The starting design is a nanobody of 114 residues, and the model cannot settle on where it sits against its target, a sequence from Alphaproteobacteria annotated as an aryl-sulfate sulfotransferase (possibly just one domain of it). All structures here are computed, and every effect on binding is an estimate that no experiment has tested.

Target sequence: MKKRSVSIRGHRTSLSLEDPFWDELLLLANESGTSVAGLITEIDKNRQAGLSSAVRIFVLQTLKQKAAACRTVSGVTD

Starting nanobody: DVQLQESGGGLVQAGGSLRLSCAASGSISNFFALGWWRQAPGKEREFVARIYLVGLIHLADSVKGRFTISIDSAENTLALQMNRLKPEDTAVYYCFAGSGGSYWGQGTQVTVSS

Predicted complex (target, then binder):
């Protein structure tokens, strides 16, 4: 787990995140048309828990929904 | 290859409402993020609204309280409800979709007269 410094609403904030989550967050930010700092800011505005936990949950939920959508699109999983 | 098609643009008087729609080739629920951006003549493209498949919604401060973004799974469309329109909302509005890549529609013109 690595601490990472990001700027949120003009403030530097430290976030502890495992590399696999960080790497996926970078890809998701790019796919959303925003920066990684921007995506973290959006998650922070709506979080129910600590920032690192909220980011991990966002990544997990997104990947689960992408996997379900991929089955529907391809039909291959049948 | 994702194809996005906007509709619902037009001319409206200030204070009026418009509803934009964006249809995608394939299921719209296959996208992680969907949104709207706009570009006025002589200005840079600016963010308007984004909705994530997981339910997070973000609106630009300039449209907060006036615009609503939603997904209609039954119609397979992304929608932008624009209320209390102002002349400064005049722009070409682009549908955006993110899933393994970034995809943009061709745009629909919204013109708000004073």
């Amino acid at each position: 787990m690595k601490k990472r410094s990001v700027s949120i609403r003009g403030h530097r904030t430290s976030l502890s995140l495992e590399d696999p989550f960080w790497d996926e967050l970078l890809l998701l930010a790019n796919e959303s048309g925003t920066s990684v700092a921007g995506l973290i800011t959006e998650i922070d505005k709506n979080r129910q828990a600590g920032l690192s936990s909220a980011v991990r949950i966002f990544v997990l939920q997104t990947l689960k929904q992408k996997a379900a959508a991929c089955r529907t699109v391809s039909g291959v999983t049948d | 290859d994702v194809q996005l098609q906007e509709s619902g643009g037009g001319l409206v008087q200030a204070g009026g409402s418009l509803r934009l729609s964006c249809a995608a080739s394939g299921s719209i629920s296959n996208f992680f993020a969907l949104g709207w951006w706009r570009q006025a003549p002589g200005k840079e493209r600016e963010f308007v609204a984004r909705i994530y498949l997981v339910g997070l919604i973000h609106l630009a401060d300039s449209v907060k309280g006036r615009f609503t973004i939603s997904i209609d799974s039954a119609e397979n469309t992304l929608a932008l409800q624009m209320n209390r329109l102002k002349p400064e909302d005049t722009a070409v509005y682009y549908c955006f979709a993110g899933s393994g890549g970034s995809y943009w529609g061709q745009g629909t013109q919204v013109t708000v007269s004073s």

Residues are numbered sequentially along each chain, not by an antibody scheme. Each variant makes one mutation in the best design so far, which at first is the starting nanobody.

What does Y52G do in the nanobody's CDR2 loop? It gives a poorer predicted binder, and the tyrosine stays. Glycine removes a large aromatic side chain and makes the backbone more flexible, either of which could matter. Neither version has a reliable placement on the target, though, so no particular contact can be blamed.

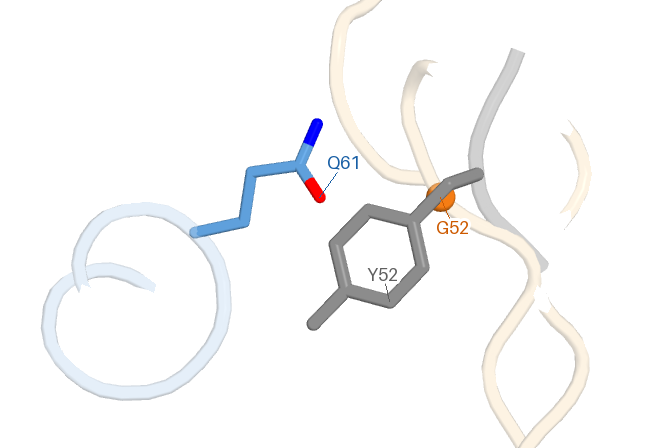
Y52G near target Q61, with the old binder laid onto the new pose; in the close-ups, the old side chain is gray, the new one orange and target residues blue. The close-ups each come from a single predicted structure, whose polar contacts are dashed; the text follows the consensus of the predictions, so the two can differ.

How does F96L fare in CDR3? It scores about level with the starting design and is not kept. Leucine preserves the hydrophobic character while giving up the flat ring. The binding mode is uncertain with either residue, so the tie says little about what this position needs.

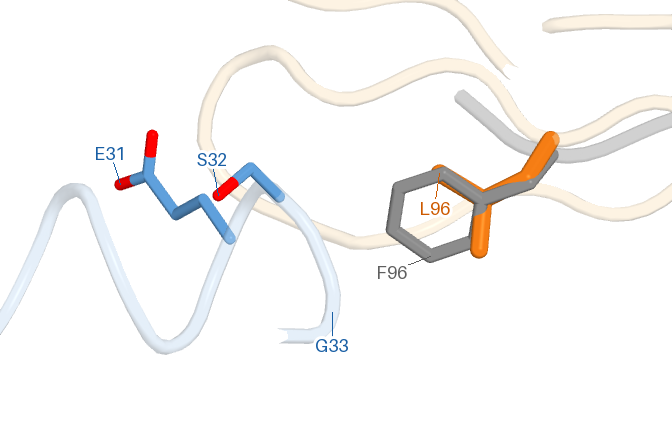
F96L, with target E31, S32 and G33.

What about the opposite exchange, L53F, in CDR2? The predicted binding is again essentially unchanged, and L53 remains. A bigger hydrophobic side chain can help when it has a surface to cover, but the model finds no dependable arrangement of the two proteins before or after.

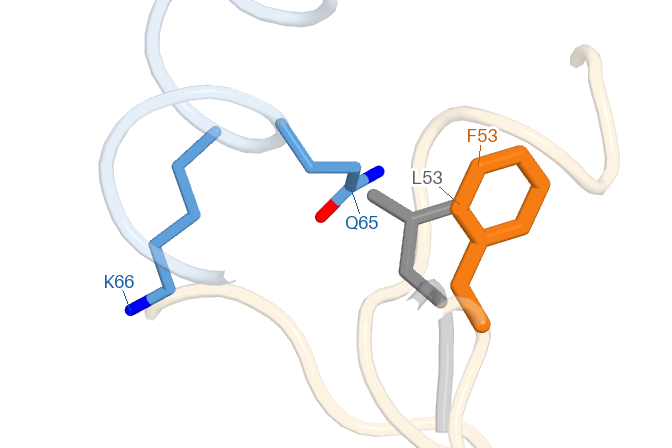
L53F, with target Q65 and K66.

What happens when G98Q gives a CDR3 glycine a polar side chain? The variant underperforms in silico and is dropped. Glutamine takes up more room and cannot adopt all the backbone shapes open to glycine. That may hinder the loop, although with both complexes poorly defined there are no contacts to support the idea.

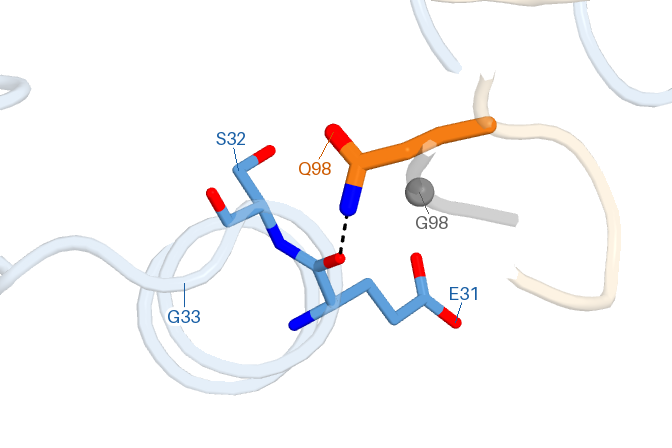
G98Q, with target E31, S32 and G33.

How does the nanobody respond to N30R in CDR1? It scores much the same as before, so the asparagine is retained. Arginine offers a long reach and a positive charge, but here it forms no consistent contact with the target, which fits the lack of any gain.

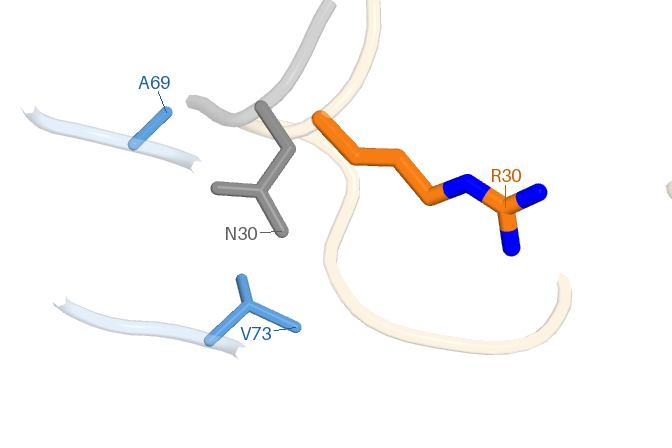
N30R, with target A69 and V73.

And F32H, a little further along CDR1? This variant is a better predicted binder and becomes the best design so far. Where the phenylalanine version could not be placed with confidence, the nanobody now has a defined position. Its H32 lies against L28, E31 and T62, all in helices of the target, and forms a hydrogen bond with E31.

Histidine keeps a flat ring but adds nitrogens that can take part in hydrogen bonds. That plausibly suits a patch where a hydrophobic leucine sits beside an acidic glutamate: phenylalanine could serve the first, while histidine can serve both.

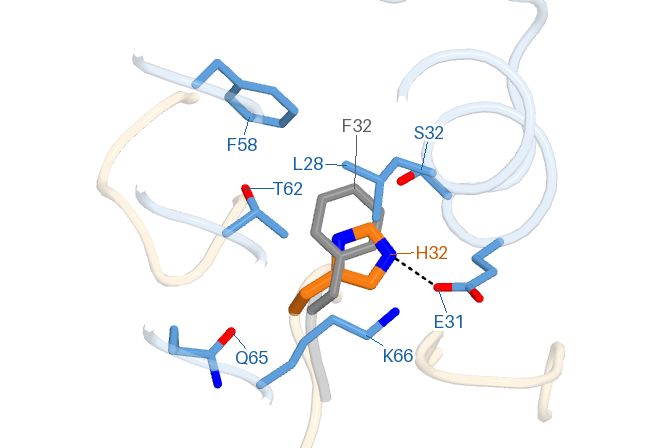
F32H, with target L28, E31, S32, F58, T62, Q65 and K66.

With H32 in place, what does Y52R do in CDR2? It comes out about even in silico, and the tyrosine is kept. The nanobody's Y52 rests against target S32, L39, E42 and F58 and hydrogen-bonds to E42. Arginine still reaches L39 and F58, makes a hydrogen bond to S32 and forms a salt bridge with E42.

The neighbors adjust too. Binder L56 gains contact with target E42, but binder H58 loses its hydrogen bond to that residue, and H32 no longer nestles against target E31. The gains and losses may simply cancel. Taken with the earlier glycine variant, this suggests that position 52 benefits from a large side chain with both a nonpolar surface and a polar tip.

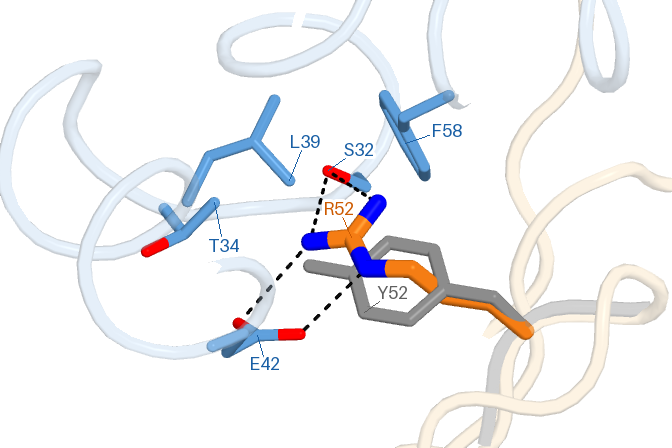
Y52R, with target S32, T34, L39, E42 and F58.

What comes of H32K in CDR1? The variant scores far below the best design so far, and H32 stays. The histidine was touching target L28, E31 and T62 and hydrogen-bonding to E31, whereas with lysine the model loses track of the binding mode altogether.

On paper, a positive charge looks like a good partner for a glutamate. But lysine is flexible and has no ring, and the target's own K66 is nearby. Since phenylalanine also does worse than histidine, the likeliest reading is that this site rewards a compact ring and a hydrogen-bonding group together.

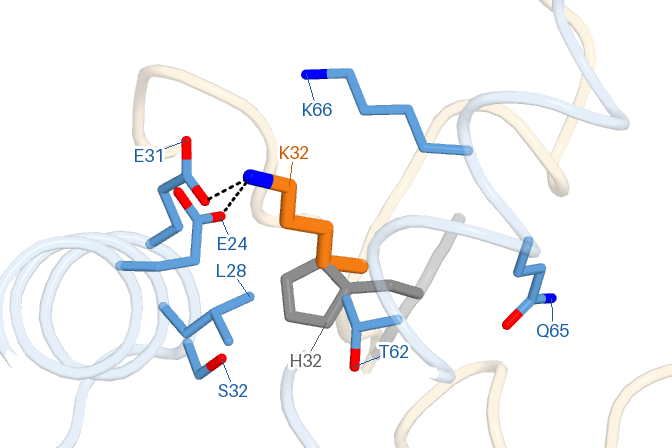
H32K, with target E24, L28, E31, S32, T62, Q65 and K66.

Where does V54G, in CDR2, leave the design? It is less likely to bind, by the model, and the valine is retained. The nanobody's V54 sits against F58, Q61 and T62 on a target helix, and the glycine variant has no trustworthy placement. Valine's short, branched side chain probably provides a snug nonpolar fit there, which glycine has no atoms to replace.

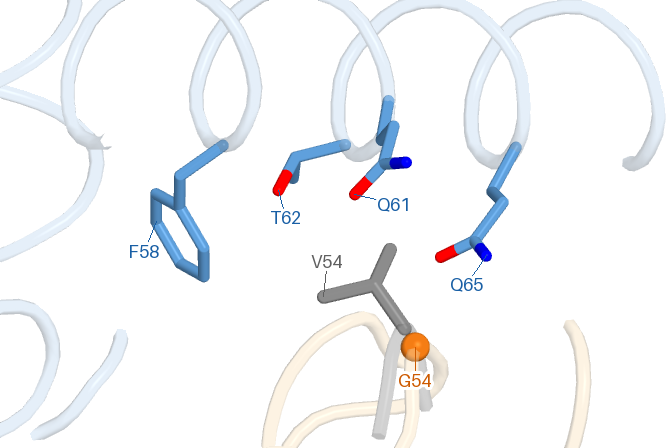
V54G, with target F58, Q61, T62 and Q65.

What is the effect of H58S, further along CDR2? It is predicted to stabilize the complex and is carried forward alongside F32H. The binder's histidine made hydrogen bonds to target E42 and K45 and leaned against E42. Serine keeps both kinds of contact with E42 and gives up the bond to K45.

The design therefore improves while losing an interaction, and the contacts alone do not explain why. Perhaps a small hydroxyl is easier to accommodate beside E42, which the binder's R50 and Y52 also engage.

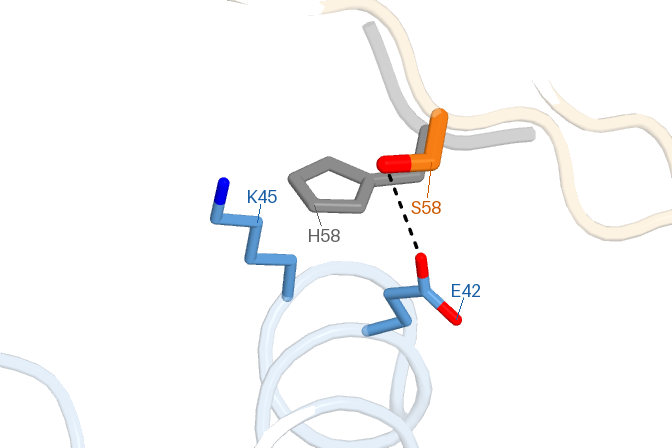
H58S, with target E42 and K45.

How does R50L, at the start of CDR2, compare? It is a far poorer predicted binder and is set aside. The nanobody's R50 hydrogen-bonds to the backbone of target S32 and G33, lies along T34 and makes a salt bridge with E42. It thus connects the end of a helix and the adjoining loop with an acidic residue further along the target.

With leucine, the model can no longer dock the nanobody convincingly. A shorter, purely nonpolar side chain can supply neither the hydrogen bonds nor the charge, which probably accounts for the drop.

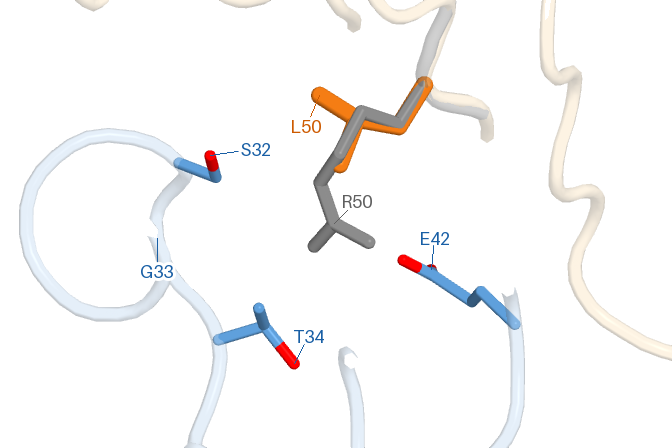
R50L, with the variant laid onto the earlier design's pose and target S32, G33, T34 and E42 drawn.

What if the same position takes a negative charge, with R50E? This variant also scores far below the best design so far, so the arginine remains. Once again, its network of contacts gives way to an uncertain binding mode. Glutamate cannot ordinarily donate hydrogen bonds to backbone carbonyls, and it would be expected to repel target E42. Because neutral leucine also fares badly, repulsion is unlikely to be the whole story; the shared problem appears to be the loss of arginine's reach, donors and positive charge.

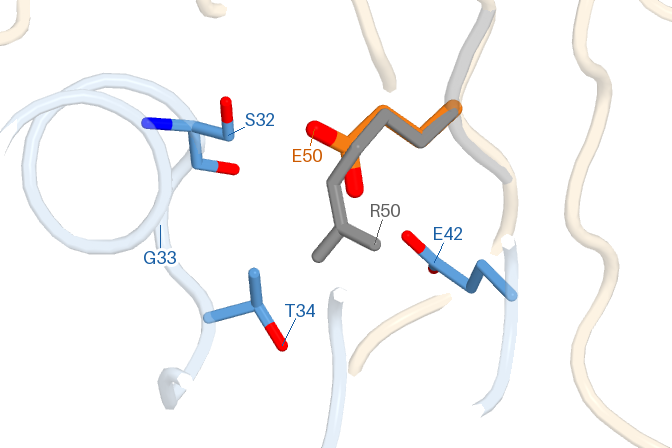
R50E, with the variant laid onto the earlier design's pose and target S32, G33, T34 and E42 drawn.

Back in CDR1, what does F31V change? It outperforms the best design so far in silico and joins F32H and H58S. The phenylalanine only grazed target Q65. With valine, the backbone at position 31 hydrogen-bonds to Q65, while the backbone of binder S29 loses its bond to that residue. The binder's N30 also comes to rest against target K66.

The new hydrogen bond does not involve the valine side chain, so the benefit is probably indirect. Removing a bulky ring that did little at the interface may let the loop settle more comfortably along the target helix.

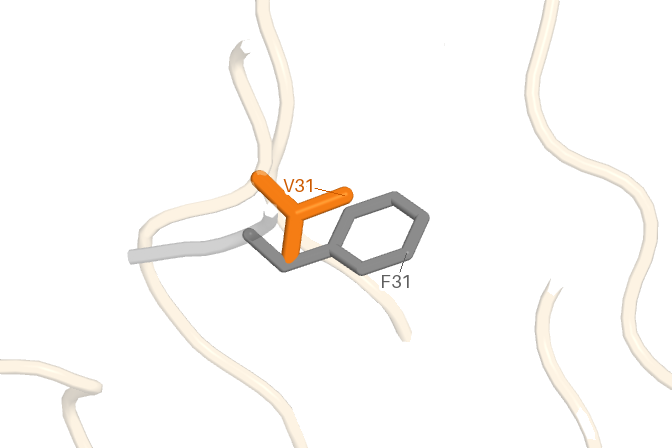
F31V, with no target residue close enough to be drawn.

How does S102Q play out in CDR3? The variant is more likely to bind, by the model, and becomes the new best design so far. Serine made only glancing contact with target N30 and E31. Glutamine hydrogen-bonds to the backbone of the target's N30 and lies against E31. Its extra length seems to close a gap that serine could hardly span, bringing an amide within reach of the target's main chain.

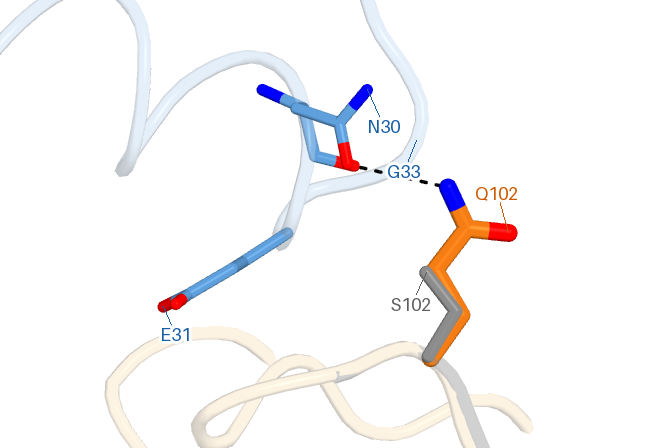
S102Q, with target N30, E31 and G33.

What does G98R do in the same loop? It is predicted to destabilize the complex severely, and the glycine is kept. The nanobody's G98 just brushes target E31, so arginine might seem well placed for a salt bridge. Instead, the variant has no well-defined position on the target.

Glutamine also did worse here, in the starting design. Both results suggest that the loop needs glycine's small size or backbone freedom. A residue can matter even when it makes almost no contact.

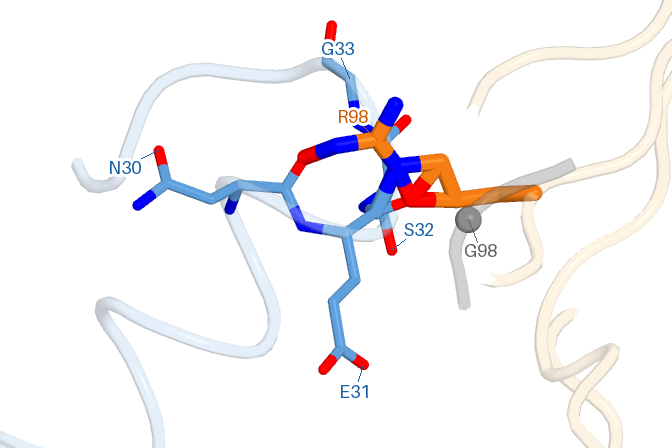
G98R, with target N30, E31, S32 and G33.

And how does V54N fare in CDR2? It scores far below the best design so far, and V54 stays. Valine fits against target F58, Q61 and T62. Asparagine still touches F58 and makes a hydrogen bond to Q61, but the contact with T62 goes, as does the backbone hydrogen bond from binder V31 to target Q65.

The new bond evidently does not make up for these losses. Glycine and asparagine both lack valine's branched hydrocarbon surface, which points to close nonpolar packing as this position's job.

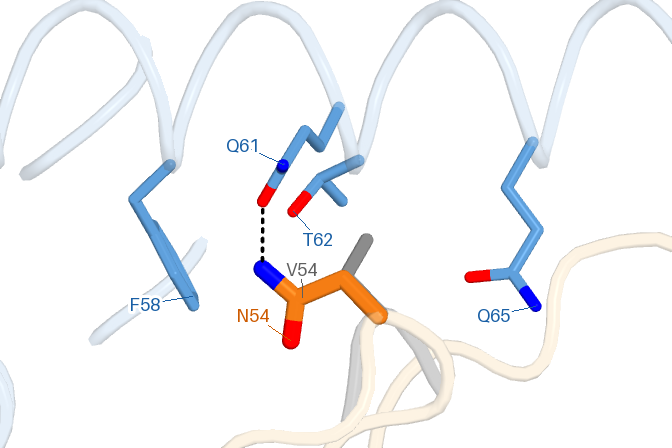
V54N, with target F58, Q61, T62 and Q65.

The best design overall carries F31V, F32H, H58S and S102Q. It is a far better predicted binder than the starting nanobody, although the model is only moderately confident about its interface.

Final nanobody: DVQLQESGGGLVQAGGSLRLSCAASGSISNVHALGWWRQAPGKEREFVARIYLVGLISLADSVKGRFTISIDSAENTLALQMNRLKPEDTAVYYCFAGSGGQYWGQGTQVTVSS

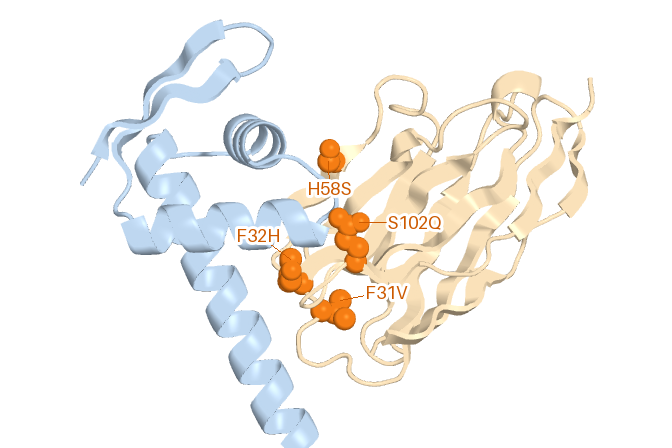
The whole final complex, with the target in pale blue, the binder in pale orange and the side chains that differ from the start as orange spheres.

The predictions favor a binder that combines close packing with well-placed hydrogen bonds around the target's two glutamates, E31 and E42. Near E31, they favor histidine at binder position 32, which also touches target L28, T62 and K66, and glutamine at 102, long enough to reach the target's backbone. Around E42, they favor arginine at 50 for its salt bridge and its backbone bond to target S32, a large residue with a polar tip at 52 (tyrosine or arginine), and a small serine at 58.

Along the target's surface from F58 to Q65, the model prefers valine at binder position 54 for nonpolar packing, and valine over phenylalanine at 31, where the backbone makes the contact. The changes it disfavors are removing the side chain at 52 or 54, making 54 polar, replacing R50 with a nonpolar or acidic residue, and putting a long side chain at 98. It also gives no reason to add positive charge just because a glutamate is near: lysine at 32 and arginine at 98 both make far poorer predicted binders.